The starting design, an 88-residue minibinder, lays its strands against a largely helical target, a bacterial transcriptional activator domain-containing protein from Rhizocola hellebori.

Target: MDAEELGHALASNFHDDLLPELADEDWLCNEAEWFRQLRLHALESLSERLTHAGWFGAAVDVAMRAVRVDPFRESAHQTLIQAYLAEGNQLAAQRQYQSYRDILHREMGLQPTDRLTQLLAAA

Starting binder: SNEPLFEIETPEGLLDIYPFPPDPNVYIGIVLFPEPQKLTEEFKRKVRKVAEKAREVIEKYTGRKAVVRIFLLDVENIQFAILVITAR

The predicted pose of the binder on its target:
């Protein structure tokens, strides 16, 4: 019997990024990555929807959770930056870009795409 | 930009449905409630009605049976819910 209704809640604290029933080490391959991708996409979509609704504090919180799941995922940082910009917090948006740029360069030797720079410039 | 496939207003809340790129059989529903909710039997009925609407929309869209799972990120002052919709 699936938990199609409210019998199944994601961890309210957003800890560890995996659904508890699928965190078994023997199942870390495709299923863990599949649920990681599901969680990342859901958090990004939720943050974008909250931003459109004008719920900027919740949008930022949810986007920050996506960044914590995967600090190298540009779309998560883009979502967070968009939420900060929509809130009018240009300083936090700029700081978030710089943080991502620094960790990406330090850990991977890479640079963010022009999408983030264009997003900040349009603001 | 992440555009929803469907934007649906219901009496219980605003429902947006997105594709899930890693698996084309899966869709993500985002439900926004206009007022904060408590985890009550009335709330459960509301969410089930929205989930049923989401299931119907995806079944019509895909021509396939669908299953919906409901996830909450917070059980106090609930402002949104996530639906995971799988076409079978």
């Amino acid at each position: 019997m699936d938990a199609e209704e409210l019998g199944h809640a994601l961890a309210s604290n957003f800890h560890d990024d995996l659904l508890p029933e699928l965190a078994d080490e023997d199942w870390l391959c495709n299923e863990a990555e599949w649920f990681r991708q599901l969680r990342l996409h859901a958090l990004e979509s939720l943050s974008e929807r909250l931003t459109h609704a004008g719920w900027f504090g919740a949008a930022v919180d949810v986007a920050m959770r996506a960044v914590r799941v995967d600090p190298f995922r540009e779309s998560a940082h883009q979502t967070l930056i968009q939420a900060y910009l929509a809130e009018g917090n240009q300083l936090a948006a700029q700081r978030q870009y710089q943080s991502y740029r620094d960790i990406l360069h330090r850990e991977m030797g890479l640079q963010p795409t022009d999408r983030l720079t264009q997003l900040l410039a349009a603001a | 930009s992440n555009e929803p496939l469907f934007e649906i207003e219901t009496p219980e809340g605003l429902l947006d449905i997105y594709p899930f790129p890693p698996d084309p059989n899966v869709y993500i529903g985002i439900v926004l409630f206009p007022e904060p909710q408590k985890l009550t039997e009335e709330f459960k009925r509301k969410v089930r009605k929205v989930a049923e609407k989401a299931r119907e929309v995806i079944e019509k869209y895909t021509g396939r049976k669908a299953v919906v799972r409901i996830f909450l990120l917070d059980v106090e002052n609930i402002q949104f819910a996530i639906l995971v919709i799988t076409a079978r």

The binder's Ile28, Ile30, Leu32, Phe80, Ile82 and Val84 cover a mostly nonpolar stretch from target Leu38 to Val62, and a loop rests on target His41. Every structure and effect on binding here comes from computation, not experiment. Mutations always change the binder, and each variant is built on the reference, the best design so far.

## Variant 1

Problem: Binder Tyr18 rests on target Ser45, while binder Arg48 has no steady partner. How does p.Tyr18Phe/p.Arg48Lys fare against the reference?

Solution: It is predicted to fare about equally, so the reference stays. Phe18 keeps the contact, suggesting the hydroxyl is dispensable. Lys48 forms a salt bridge with target Glu4, without evident benefit.

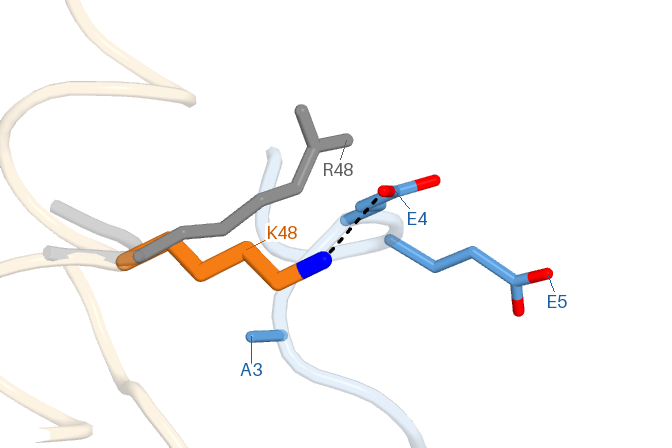
p.Arg48Lys near target Glu4, with the old side chain gray, the new one orange and target residues blue. Here and below, any dashes link polar atoms that lie close in one sampled model; the description keeps to bonds found in a majority of the models.

## Variant 2

Problem: Binder Lys44 lies against target Leu6, which binder Ile70 grazes. Which way does p.Lys44Phe/p.Ile70Val shift affinity?

Solution: Upward, by prediction, and both mutations are kept. Phe44 meets target Ala3 and Leu6, while Val70 has no steady contact. A ring may suit that nonpolar patch, though neither mutation is tested alone.

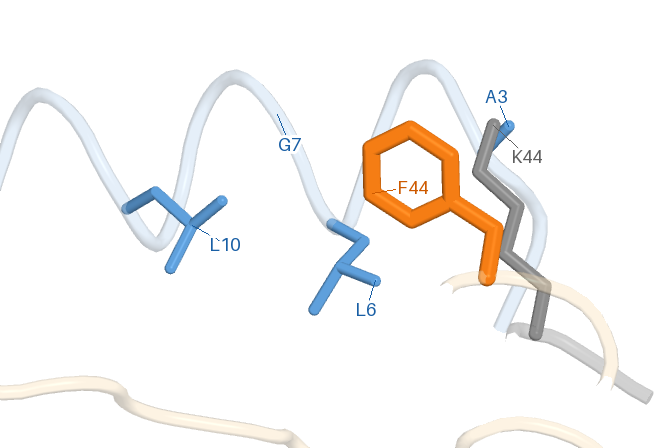
p.Lys44Phe with target Ala3 and Leu6.

## Variant 3

Problem: Binder Ser1 brushes target Glu48, Tyr18 meets target Ser45, Phe71 meets target Asn13, and Arg48 lacks a partner. Does p.Ser1Leu/p.Tyr18Trp/p.Arg48Trp/p.Phe71Tyr sacrifice binding strength?

Solution: Yes, predicted strength falls sharply, and no reliable pose emerges. All four side chains grow, so crowding is plausible, but none can be singled out.

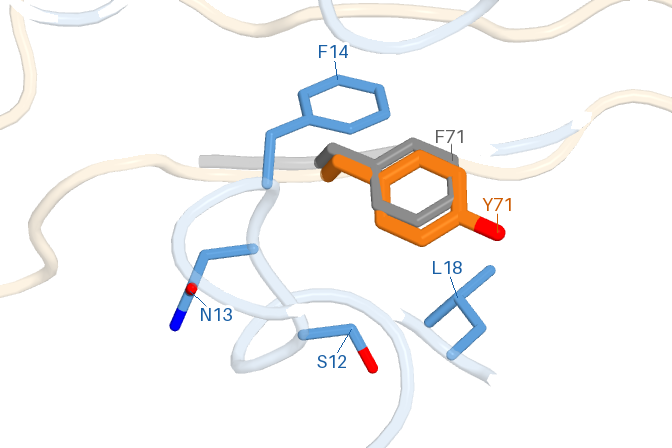
p.Phe71Tyr with target Asn13 and Phe14.

## Variant 4

Problem: Binder Phe20 nestles among target Trp34, Gln37, Leu38 and His41. Does binding get worse or better with p.Phe20Arg?

Solution: Much worse, most likely, and the binder cannot be placed with confidence. A charged, flexible chain is presumably a poor substitute for a ring in this largely nonpolar niche.

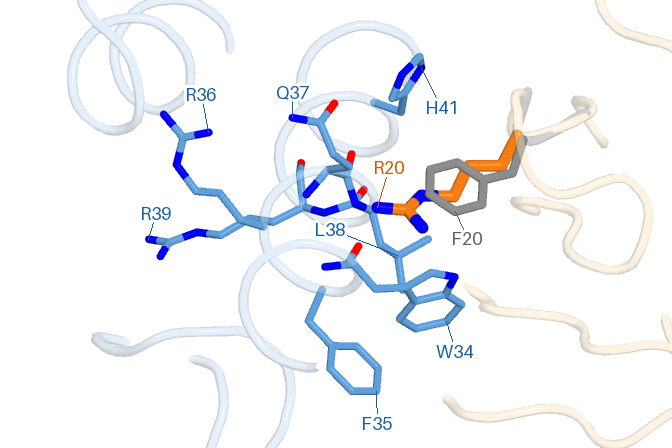
p.Phe20Arg, laid onto the earlier pose, with target Trp34, Gln37, Leu38 and His41.

## Variant 5

Problem: Binder Asp16 forms a salt bridge with target Arg49, and binder Val47 has no steady contact. How does p.Asp16Glu/p.Val47Ala alter recognition of the target?

Solution: Predicted recognition worsens greatly, leaving the pose uncertain. Glutamate keeps the charge but may overreach, or alanine may weaken the binder's own helix packing.

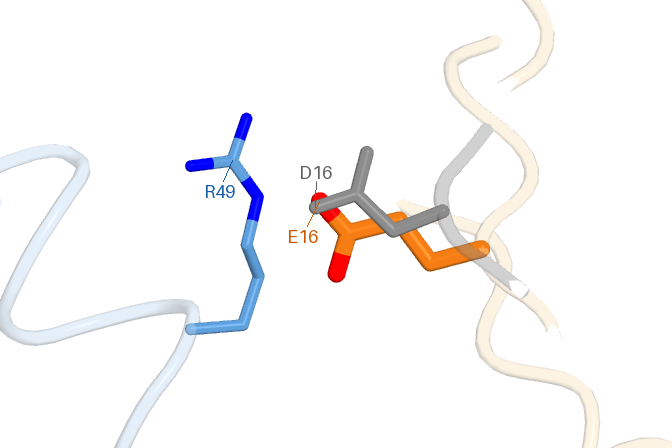
p.Asp16Glu with target Arg49.

## Variant 6

Problem: Binder Asn2 hydrogen-bonds to target Ser45 and Glu48, and Tyr18 rests on that serine. Binder Leu14 grazes target Arg49, while Leu32 meets target Arg49 and Trp55. Does p.Asn2Gly/p.Leu14Thr/p.Tyr18Phe/p.Leu32Ile improve on the reference?

Solution: No, predicted binding declines and the pose shifts. Thr14 hydrogen-bonds to target Arg49, and Phe18 and Ile32 retain their partners. Gly2 keeps only the backbone bond to target Glu48, one possible cost.

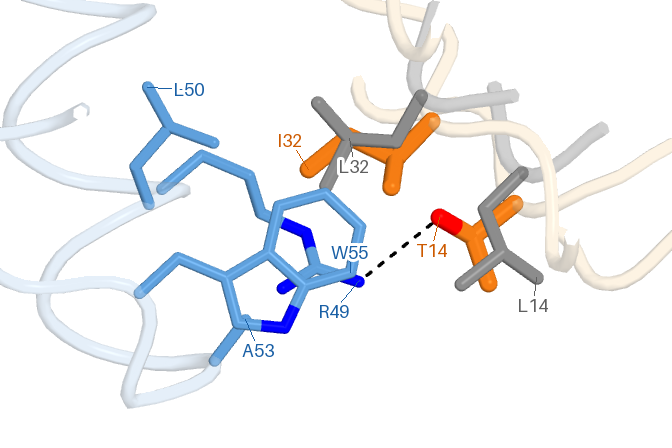
p.Leu32Ile and p.Leu14Thr with target Arg49 and Trp55.

## Variant 7

Problem: Binder Phe44 covers target Ala3 and Leu6, while binder Val67, Val70 and Asp74 lack steady partners. How does p.Phe44Lys/p.Val67Thr/p.Val70Thr/p.Asp74Gly fare?

Solution: It is predicted to fare worse. The pose moves, Lys44 loses its contacts, binder Leu72 leaves target Leu10, and Gly74 just reaches target Phe14. Two polar substitutions and a glycine may unsettle their shared strand.

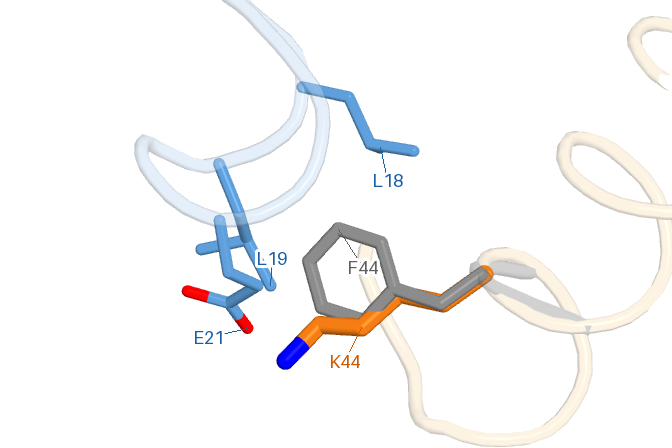
p.Phe44Lys, the old binder laid onto the new pose, with target Leu18, Leu19 and Glu21.

## Variant 8

Problem: Binder Ile78, on a strand, has no steady target contact. Which way does p.Ile78Lys move affinity?

Solution: Predicted affinity rises, making this the reference. Lys78 only grazes target Trp55, but binder Asp74 gains a backbone hydrogen bond to target Arg65, and binder Val75 meets target Ala58 and Asp61. The benefit may be indirect, outweighing lost packing by binder Leu32 and Phe44.

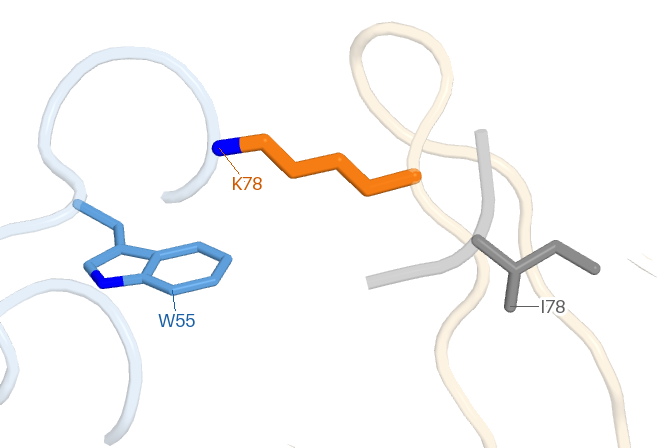
p.Ile78Lys with target Trp55.

## Variant 9

Problem: Binder Phe20 fills its niche and Val84 meets target Leu38. Binder Leu73 lies against target Phe14 and His15, which Leu72 brushes. Does p.Phe20His/p.Leu72Ile/p.Leu73Arg/p.Val84Glu cost binding strength?

Solution: Yes, heavily, by prediction, with no dependable pose. Three nonpolar contact residues become polar or charged, which probably disrupts packing, though their shares are unknown.

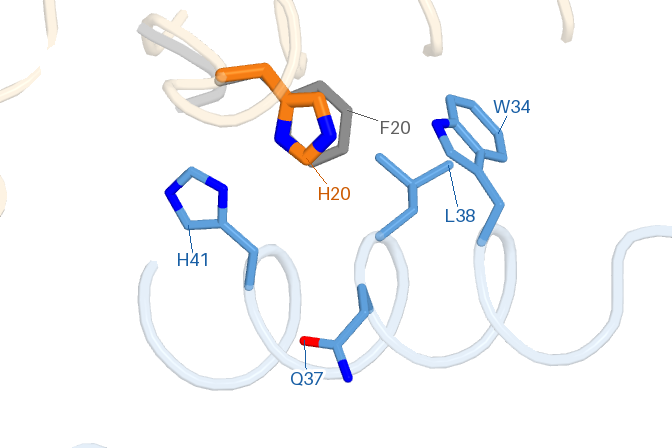
p.Phe20His with target Trp34, Gln37, Leu38 and His41.

## Variant 10

Problem: Binder Leu14 makes glancing contact with target Arg49. Is binding worse or better with p.Leu14Thr alone?

Solution: Better, most likely, and Thr14 is carried forward. It hydrogen-bonds to the arginine, which leucine's side chain cannot do. Variant 6 therefore probably suffered from its other mutations.

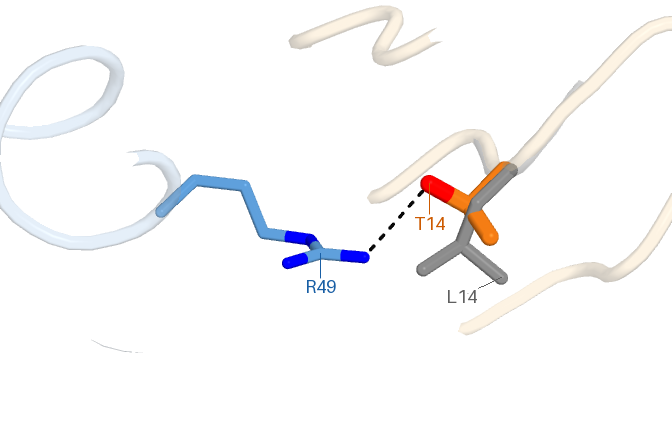
p.Leu14Thr with target Arg49.

## Variant 11

Problem: Binder Leu73 lightly touches target Leu43, Leu46, Val62 and Arg65. What does p.Leu73Phe do to recognition?

Solution: Predicted recognition worsens markedly, although Phe73 packs against target Phe14 and Leu43. The rigid ring may fit poorly where leucine sat, so closer contact need not mean a better fit.

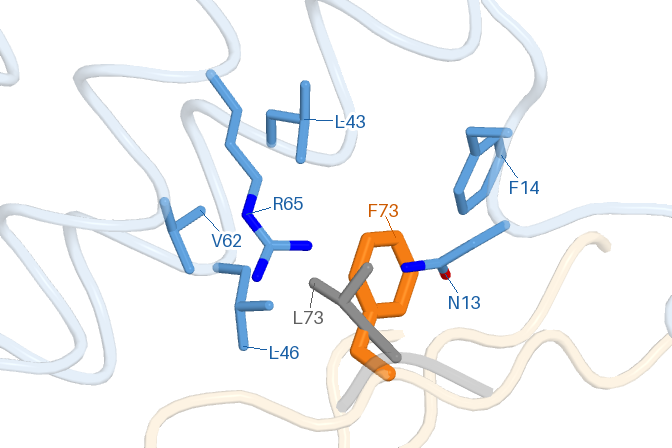
p.Leu73Phe with target Phe14, Leu43, Leu46 and Val62.

## Variant 12

Problem: Binder Val70 grazes target Leu6 and Leu10, Leu72 rests on target Gly7, and Glu41 and Arg48 lack partners. Does p.Glu41Asn/p.Arg48Val/p.Val70Lys/p.Leu72Trp improve binding?

Solution: No, predicted binding declines steeply. Trp72 reaches target Phe14 and Lys70 has no steady contact. The pose shifts, perhaps to accommodate tryptophan, and the binder loses contacts with target Trp55, Ala58 and Arg65.

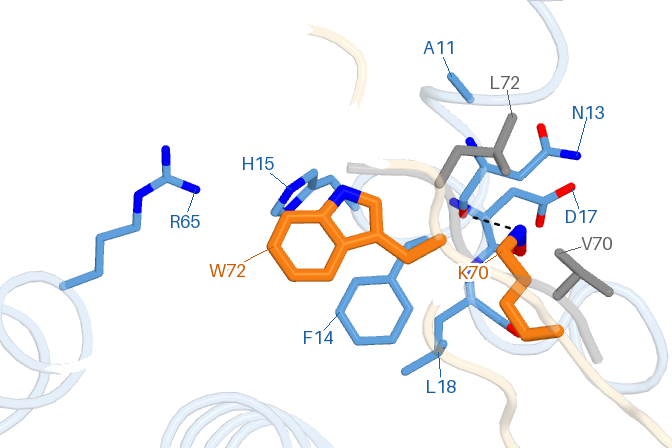
p.Leu72Trp and p.Val70Lys, the old binder laid onto the new pose, with target Phe14 and His15.

## Variant 13

Problem: Binder Val26 just reaches target Trp34. How does p.Val26Leu compare with the reference?

Solution: It is predicted to fare far worse. Leu26 has no steady contact, and binder Pro22 leaves target Gln37. Valine's branching may suit the strand and support the preceding loop, but the contacts hardly explain so large a drop.

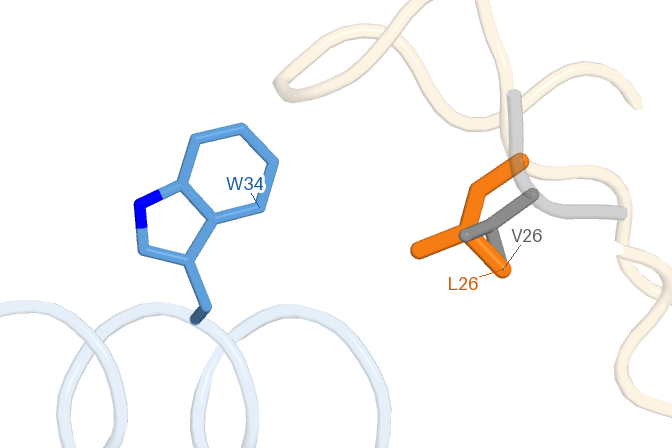
p.Val26Leu with target Trp34.

## Variant 14

Problem: Binder Asp23 skims target Trp34, and binder Phe71 lies on target Asn13 and Phe14. Which way does p.Asp23Ile/p.Phe71Tyr shift affinity?

Solution: Far downward, by prediction. Tyr71 retains only target Phe14. Ile23 packs against target Trp34, while binder Phe20 loses that tryptophan and Pro22 loses target Gln37. Isoleucine may disturb the loop, although Tyr71, also present in variant 3, could be responsible.

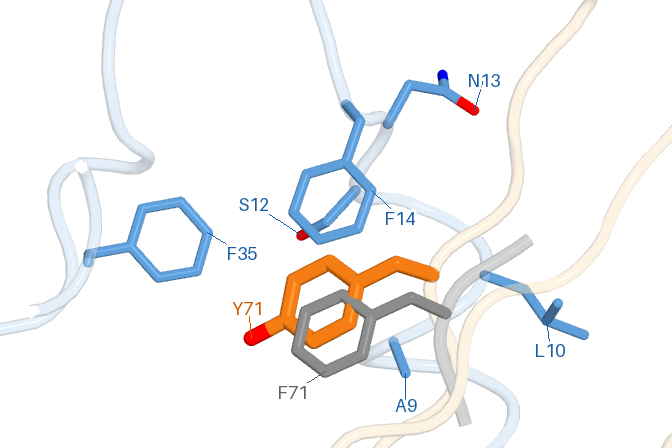
p.Phe71Tyr with target Leu10, Asn13 and Phe14.

## Variant 15

Problem: Binder Glu35 brushes target Trp55, Phe44 meets target Ala3, Arg48 lacks a partner, and Asp74's backbone bonds to target Arg65. Does p.Glu35Asn/p.Phe44Lys/p.Arg48Glu/p.Asp74Pro sacrifice strength?

Solution: No, predicted strength improves, and all four are kept. Asn35 and Pro74 preserve their contacts, Lys44 and Glu48 make no steady ones, and binder Phe71 gains target Leu10. Proline may stiffen the bonded backbone, but credit cannot be assigned. Phe44 is evidently dispensable here.

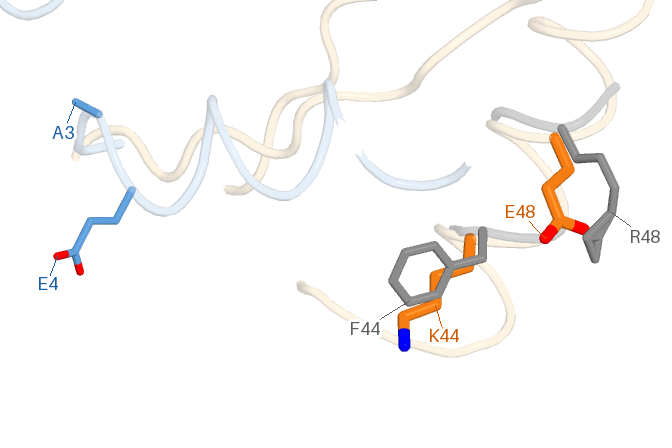
p.Phe44Lys and p.Arg48Glu with target Ala3 and Glu4.

## Variant 16

Problem: Binder Ile30 sits against target Ser45, Leu46 and Arg49. Does binding get worse or better with p.Ile30Met?

Solution: Worse, most likely. Met30 keeps the first two partners but loses the arginine, as does binder Thr14. Branched isoleucine may help hold that arginine in position.

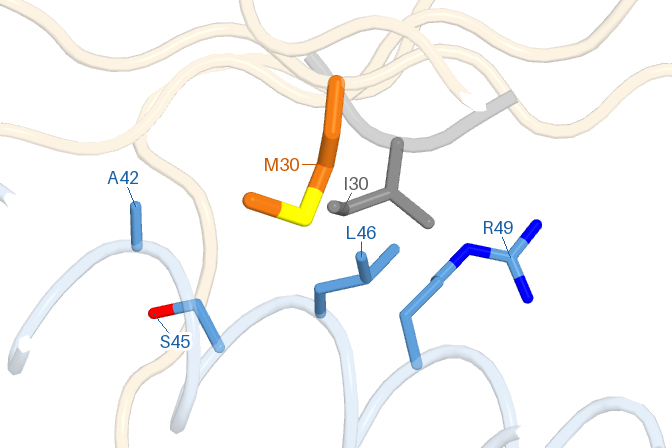
p.Ile30Met with target Ser45, Leu46 and Arg49.

## Variant 17

Problem: Binder Asp16 pairs with target Arg49, and Leu32 meets target Arg49 and Trp55. Binder Arg69 touches target Leu10, and Phe80 covers target Leu50 and Trp55. How does p.Asp16Leu/p.Leu32Tyr/p.Arg69His/p.Phe80Tyr alter recognition?

Solution: Predicted recognition worsens greatly, and no trustworthy pose remains. Leucine cannot form the salt bridge, and two tyrosines may crowd the nonpolar patch, but these causes cannot be separated.

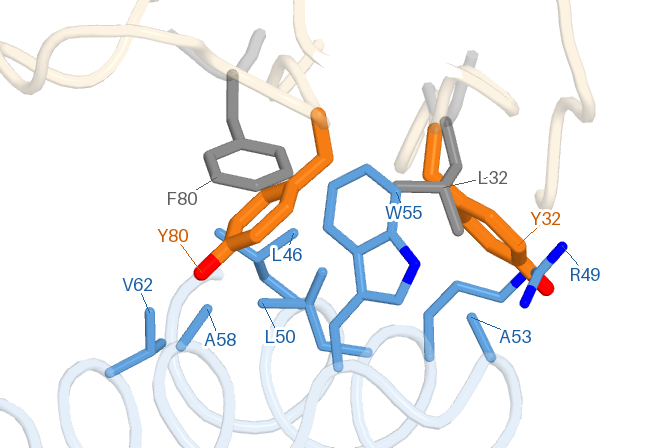
p.Leu32Tyr and p.Phe80Tyr, laid onto the earlier pose, with target Arg49, Leu50 and Trp55.

## What the target wants

The best design is variant 15, predicted to bind far better than the start, with a confidently modelled interface. It carries p.Leu14Thr/p.Glu35Asn/p.Arg48Glu/p.Ile70Val/p.Asp74Pro/p.Ile78Lys, with position 44 back to lysine.

Final binder: SNEPLFEIETPEGTLDIYPFPPDPNVYIGIVLFPNPQKLTEEFKRKVEKVAEKAREVIEKYTGRKAVVRVFLLPVENKQFAILVITAR

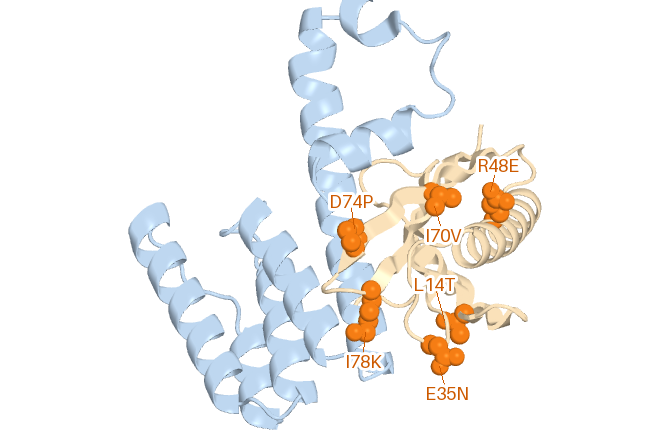
The final complex, target pale blue and binder pale orange, with side chains that differ from the start as orange spheres.

The predictions favor a nonpolar binder face, with Phe20 between target Trp34 and His41, and Ile28, Ile30, Leu32, Phe80, Ile82 and Val84 along the stretch from target Leu38 to Trp55. They favor short polar partners for target Arg49, namely Thr14 and Asp16. Lys78 suits the edge beside target Trp55, where the binder also brings Val75 against target Ala58 and Pro74's backbone to target Arg65.

They disfavor arginine at binder position 20, methionine at 30, and extra bulk at 26 or 73. Changing Asp16 or introducing Tyr71 also looks risky, though each was tried only alongside other mutations.